The nanobody covers a stretch of loop and strand near the N-terminus of its target, a cupin domain-containing protein from the Terrabacteria group. On this surface, hydrophobic side chains lie among charged ones and accessible backbone groups.

Target sequence: MKIDFDAIPEERLEHFKDGEGCLVAKRYIDDSVTILNGYLEKGSSIGMHGHIGSTETVYVFKGVGKMICDGVEEPMTAGSVSYCPEGHTHSLVNTGDEPLYFMGVVPKVNGN

Starting nanobody: EVQLVESGGGLVQAGGSLRLSCVASGIILSRAFTAWYRQPPGNERDWVATIDIDGTYYADSVKGRFTVSRDNAKNTLYLQMNSLEPEDTATYYCWDSRHMIWGQGTLVTVSS

Predicted starting complex, target first:
Amino acid sequence: MKIDFDAIPEERLEHFKDGEGCLVAKRYIDDSVTILNGYLEKGSSIGMHGHIGSTETVYVFKGVGKMICDGVEEPMTAGSVSYCPEGHTHSLVNTGDEPLYFMGVVPKVNGN
Amino acid sequence: EVQLVESGGGLVQAGGSLRLSCVASGIILSRAFTAWYRQPPGNERDWVATIDIDGTYYADSVKGRFTVSRDNAKNTLYLQMNSLEPEDTATYYCWDSRHMIWGQGTLVTVSS
């Protein structure tokens, strides 16, 4: 099925997962998956968090940032993909002067 | 048929309180992600509050004054609005991200 993100209204999530600044997001959520299309404002981050009963794939399509994966930093730029397996932690950080645009896909695993 | 019906709006003095209700039919709110939005006169629809499986989130302008909650037995989403200000004057809408539908709205007018 096609998800029409143009019809999904924005949320402005301050300090998301105890991060810094603001995540502006459009979220599709059902029993099996969360699909997030959004951006981190300058100086913003999604705080360090883990995935139990889910995984996360992040695709950056514009901007400059980093993913901190279990304490290890990896640069994220347009075209970069980061995968957080179940049981691991990560944090997405905007390190640039412009918004960091990304898509996040969070499927549930093991019937969760 | 999937429907969201808001109620509880009205005229209230500044500093007062109101509780809005959003009654859902054709969906199960305990398995849905729902949010409150508001449209001030002459302005665009703004995000107010979200309740999802992970918790509750609020726009900065309403933090500490508004509380979103859900009664699963009644399939109803609530917005408790305290310490109301004239800037809270708007039509308030319920949104369900899974079915991508809006309610019809309920008008809140806060007089100074």

Numbering is sequential along each chain, with no antibody scheme. All structures and binding effects here come from computation, not experiment.

At the start, the binder's CDR3 lies against the target loop around I8 and P9, while CDR1 and CDR2 meet the strand carrying target R27 and I29. Each variant is made from, and compared with, the best design so far, called the parent. Edits always refer to binder residues.

The first variant, S97K, R98K and M100I in CDR3, ranks far worse. In the parent, S97 grazes target R27, Y28 and I29, R98 forms a salt bridge with target D31, and M100 rests on target D4, A7 and I8. The variant cannot be placed reliably on the target, so the damage cannot be traced to any one edit.

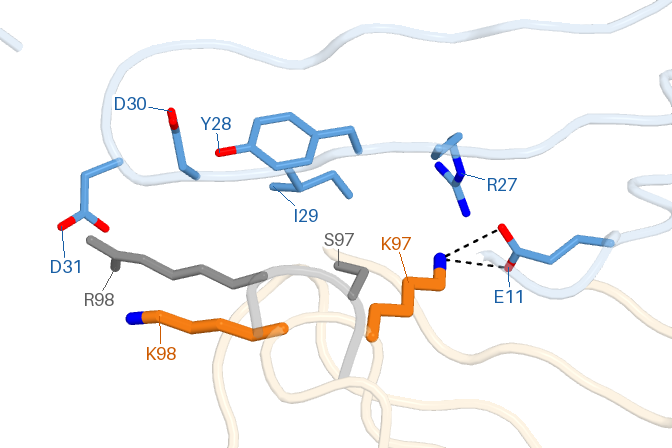
S97K and R98K are shown near target R27, Y28, I29 and D31, with old side chains gray, new ones orange and target residues blue. The close-ups each come from a single predicted structure, whose polar contacts are dashed; the text follows the consensus of the predictions, so the two can differ.

Combining I53R, S97T and M100F gives a variant that ranks better. In CDR2, I53 has no lasting contact, whereas arginine hydrogen-bonds to the backbone of target D30, despite the like charge of target K108 nearby. T97 and F100 both settle against target Y28, and F100 retains contact with target A7 and I8. The new bond and the added packing may each help. This variant becomes the parent.

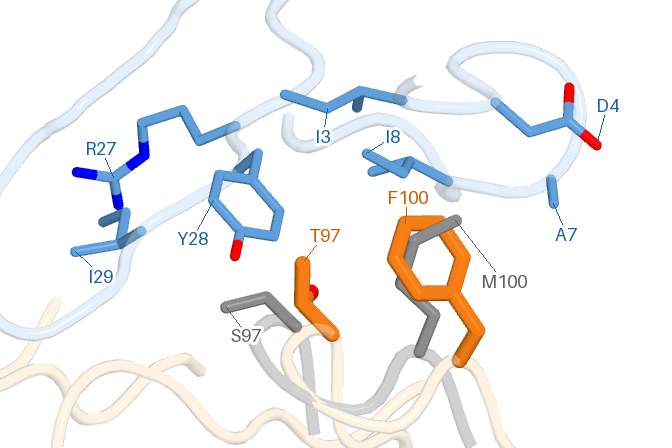
M100F and S97T are shown with target A7, I8 and Y28.

With D52Y and R53H, the design ranks far worse. The edits remove the carboxylate that pairs with target R27 and the arginine that reaches the target D30 backbone. Losing these polar anchors is a plausible cause, though there is no dependable model of the new complex.

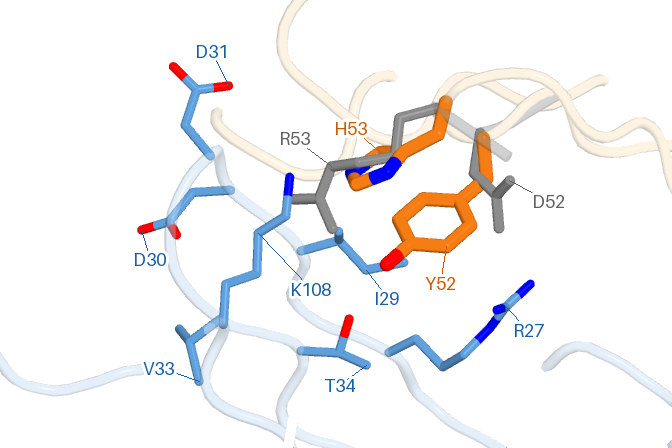
R53H and D52Y, laid onto the parent's pose, appear beside target R27, D30 and K108.

F33Y, R53K and F100I together rank far worse. In CDR1, Y33 gains a hydrogen bond to target E11 but leaves target R27. K53 keeps the positive charge without the backbone bond, and I100 holds target I8 while losing A7 and Y28. Charge alone at 53 and hydrophobicity alone at 100 seem unable to reproduce the parent's fit.

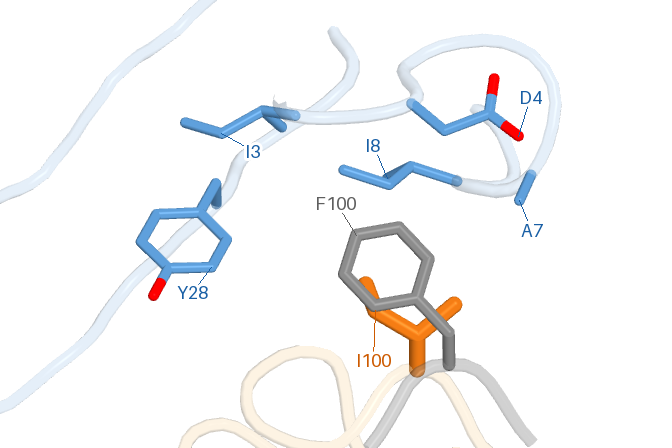
F100I is shown among target A7, I8 and Y28.

The pair F33S and T97I ranks about the same, and the parent is kept. Serine still touches target I29 but gives up the ring's contacts with target E11 and R27, while I97 reaches target I8 as well as Y28. Either the added packing offsets the loss, or the ring at 33 matters less than its contacts suggest.

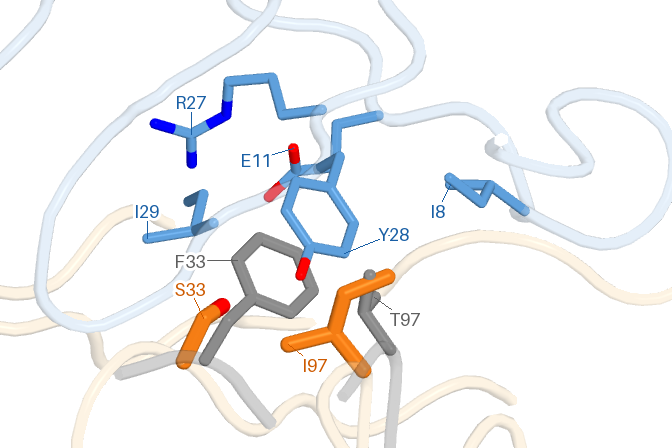
T97I and F33S are shown with target I8, E11, R27, Y28 and I29.

A variant carrying A32S, F33V and W95I ranks far worse. In the parent, A32 and F33 lie against target I29, and W95 of CDR3 covers target I8 and P9. No convincing bound arrangement emerges for the variant. Small branched side chains may be unable to fill the space left by the aromatic rings.

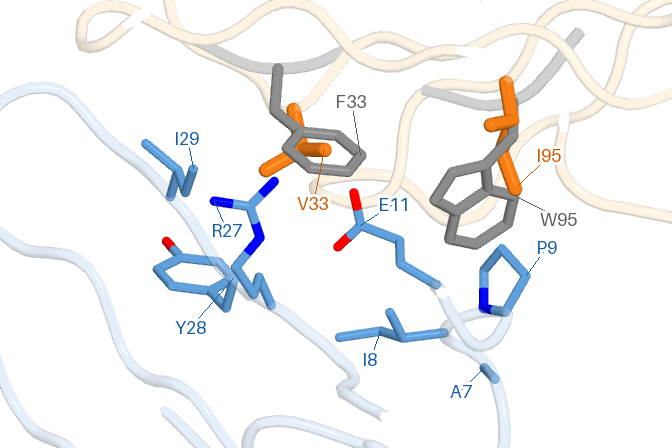
F33V and W95I appear near target I8, P9, E11 and I29.

With I28T, D52E and F100Y, the design ranks better. The longer E52 preserves the salt bridge to target R27 and also lies against target I29. Y100 no longer rests on target Y28, but it stays on A7 and I8, and its hydroxyl bonds to the target D4 backbone. Binder position 28 has no steady contact before or after, so the other edits are the likelier contributors. All three pass into the new parent.

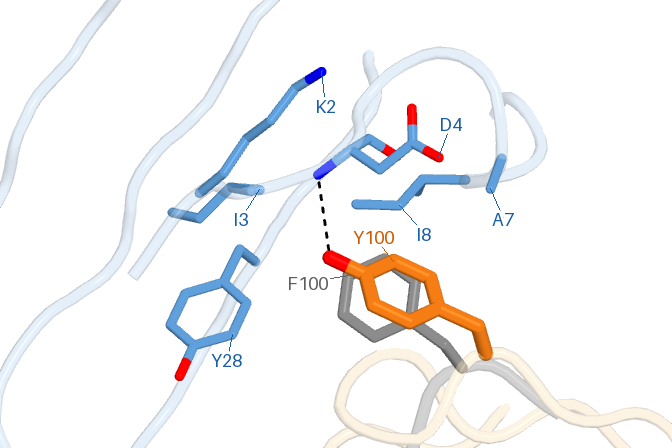
F100Y is shown with target D4, A7, I8 and Y28.

The combination R53I, R98K and Y100I ranks far worse. I100 touches only target I8, giving up target A7 and the bond to the D4 backbone. I53 merely brushes target K108, and K98 meets target D30 much as arginine does. The clearest loss is at 100, although its effect is not isolated.

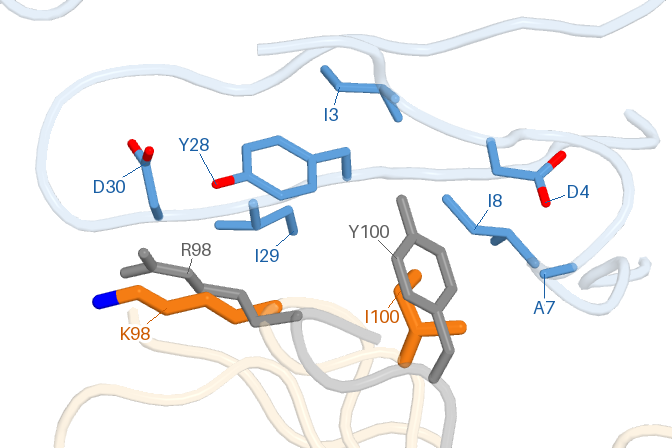
Y100I and R98K appear with target D4, A7, I8 and D30.

Introducing R53V, D54N and Y100D yields a variant that ranks far worse. Asparagine removes the charge with which the parent's D54 pairs with target K108. Aspartate at 100 would bring a negative charge to hydrophobic target A7 and I8 and acidic D4. Both look unfavorable, but the variant's placement is too uncertain to confirm either.

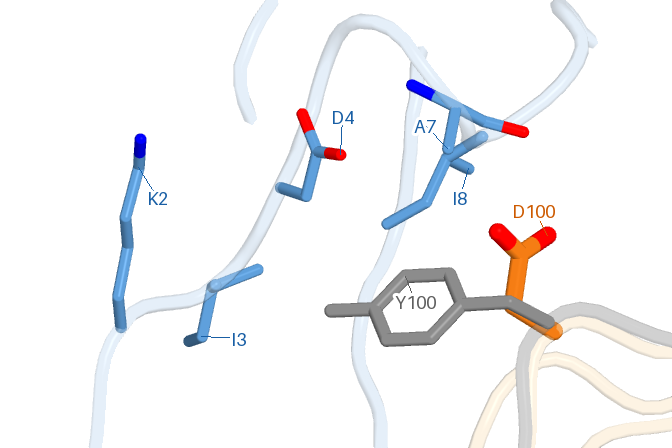
Y100D, overlaid on the parent's pose, is shown near target D4, A7 and I8.

R53D, T97K and R98K together rank worse. K97 trades threonine's packing on target I8 and Y28 for a salt bridge to target E11 and contact with I29, and comes close to the positive target R27. D53 finds no steady partner. The binder shifts, and its F33 comes away from target R27 and I29. A new salt bridge evidently need not pay for changes around it.

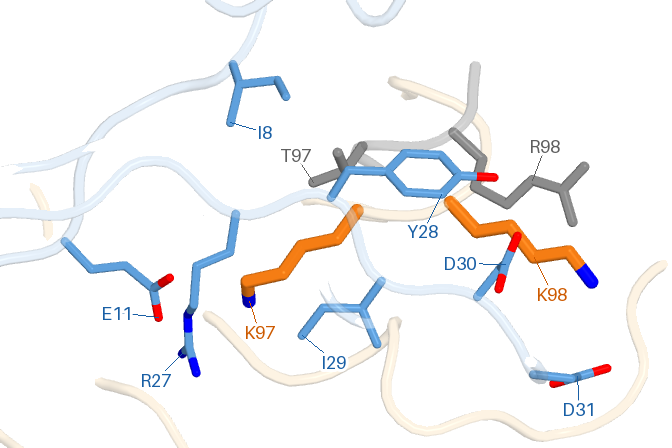
T97K and R98K are shown among target I8, E11, R27, Y28 and D30.

The CDR1 edits A32T and T34L produce a variant that ranks better. A32 has no steady contact in the parent, whereas threonine hydrogen-bonds to the backbone of target I29 and nestles against I29 and D30. Binder R53 also gains contact with target I29, although binder R31 loses its salt bridge to target D31 and binder R98 leaves target D30. Binder position 34 stays off the target, so any contribution from leucine is presumably indirect. Both edits are carried forward.

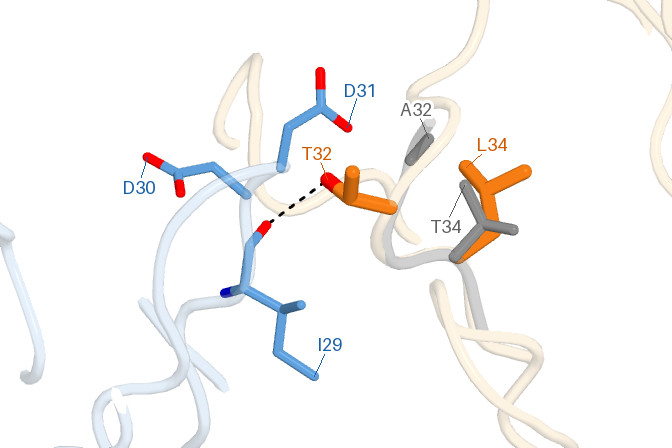
A32T and T34L are shown with target I29, D30 and D31.

With R53N, Y57F and T97S, the design ranks worse. The parent's R53 now lies along target I29 and K108 and hydrogen-bonds to target T34 and the D30 backbone, a region the shorter asparagine hardly reaches. F57 in CDR2 keeps target L13 and F16 but loses R27. S97 lets go of target I8 and Y28, suggesting that threonine's methyl group is useful, and binder Y100 loses its backbone bond.

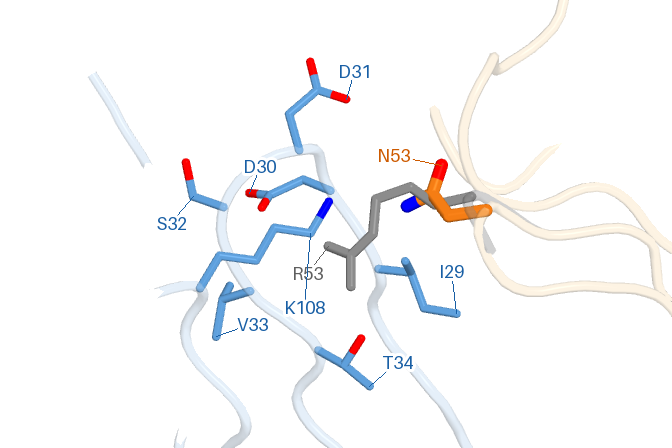
R53N appears beside target I29, D30, T34 and K108.

The variant T32F, R53Y and T97V ranks worse. Packing largely survives: F32 covers target I29, D30 and D31, Y53 meets target I29 and K108, and V97 keeps threonine's partners. What disappears is the hydrogen bonding from 32 and 53, which suggests that bulk is a poor substitute for it.

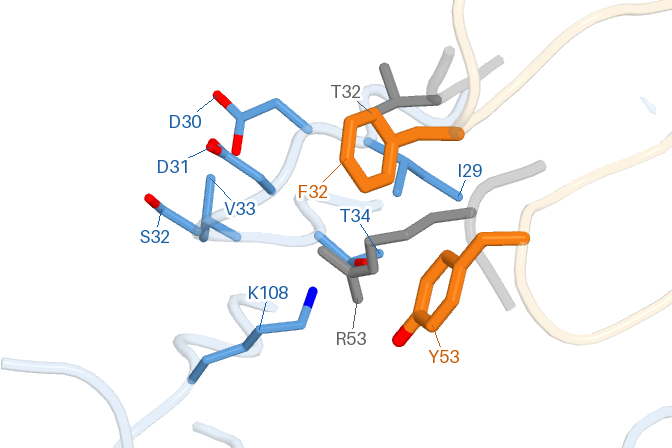
R53Y and T32F are shown with target I29, D30, D31 and K108.

Together, T32I, F33L and Y57P rank far worse. I32 has no hydroxyl for the target I29 backbone and loses steady contact altogether. L33 retains only target I29, and P57 only target L13, while binder E52 and R53 also withdraw from target I29. Proline may additionally distort the CDR2 backbone.

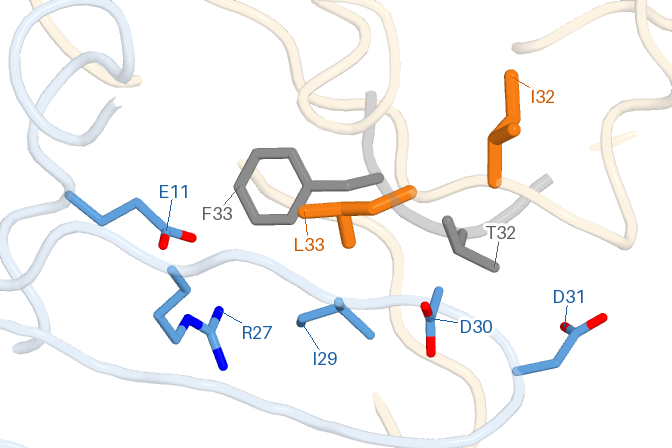
F33L and T32I appear near target E11, R27, I29 and D30.

A variant with F33L, D54L and Y57H ranks far worse. L33 loses target E11, H57 loses target F16 and R27, and binder R53 no longer bonds to the target D30 backbone. D54 has little direct contact to lose in this parent, so the cost probably lies in the thinner contacts around it.

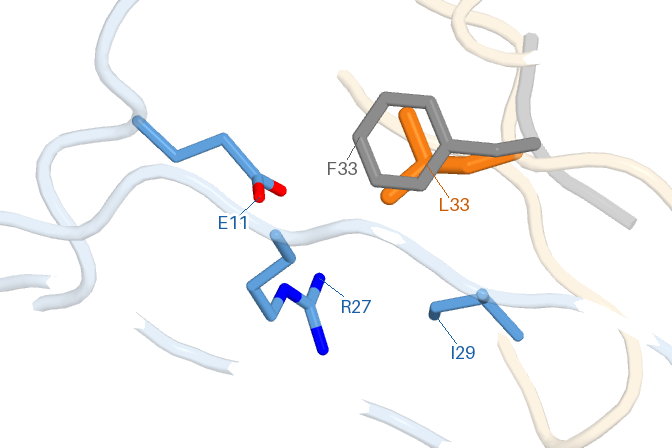
F33L is shown with target E11, R27 and I29.

Making T32H, R53I and Y100K gives a design that ranks far worse. H32 hydrogen-bonds to target D31, and binder R31 regains its salt bridge there. However, the bonds to the target backbone at I29, D30 and D4 are gone, and K100 leaves target A7 and I8. Engaging target D31 appears to be poor compensation.

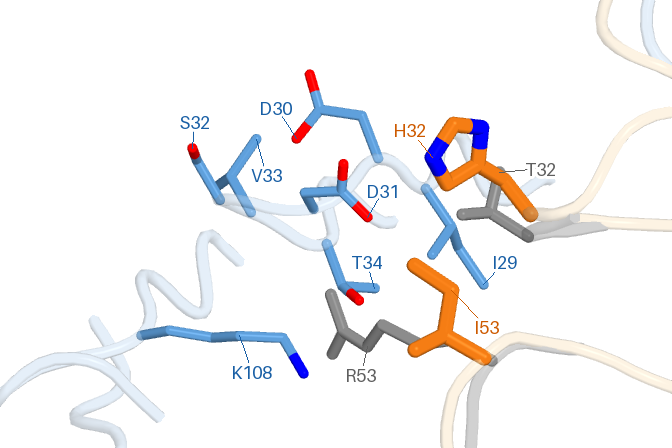
R53I and T32H are shown among target I29, D30, D31 and T34.

With F33L, E52G and Y100W, the variant ranks far worse. Glycine cannot form the salt bridge to target R27, leucine removes the ring beside target E11, and tryptophan is bulkier than tyrosine and lacks the hydroxyl that reaches target D4. Without a trustworthy model of the complex, these remain possible explanations.

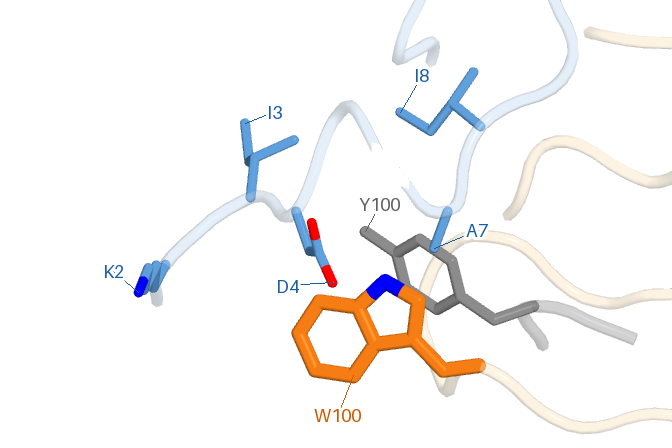
Y100W, an edit in the binder, is shown with target D4, A7 and I8.

The best design overall is the parent formed by A32T and T34L. It differs from the start by I28T, A32T, T34L, D52E, I53R, S97T and M100Y, ranks far better than the start, and has a confidently predicted interface.

Final nanobody: EVQLVESGGGLVQAGGSLRLSCVASGITLSRTFLAWYRQPPGNERDWVATIERDGTYYADSVKGRFTVSRDNAKNTLYLQMNSLEPEDTATYYCWDTRHYIWGQGTLVTVSS

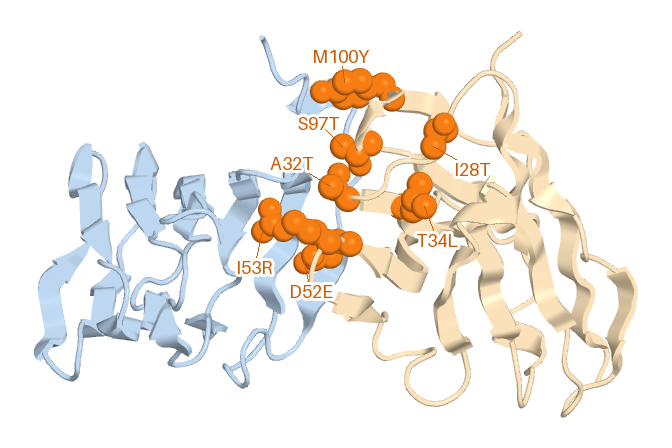
The whole final complex is shown with the target pale blue, the binder pale orange and side chains that differ from the start as orange spheres.

The predictions favor a binder that covers the hydrophobic patches around target I8 and I29 while hydrogen-bonding to the nearby backbone. Threonine at 32, arginine at 53 and tyrosine at 100 each do both. They also favor an acid at 52 to pair with target R27, a branched, uncharged side chain such as threonine at 97, and tyrosine at 57 across target L13, F16 and R27. Binder W95 and the framework residues Y37, W47 and W102, with T50 of CDR2, cover the target from A7 to L13. Phenylalanine suits 33, although serine is tolerated alongside T97I.

The predictions disfavor replacing R53, putting bulky groups at 32 or lysine at 97, removing the acid at 52, and using isoleucine, tryptophan or a charged residue at 100. Since the edits all come in groups, these preferences are inferred from combinations. Across them, designs fare best when they keep close packing together with hydrogen bonds to the target backbone.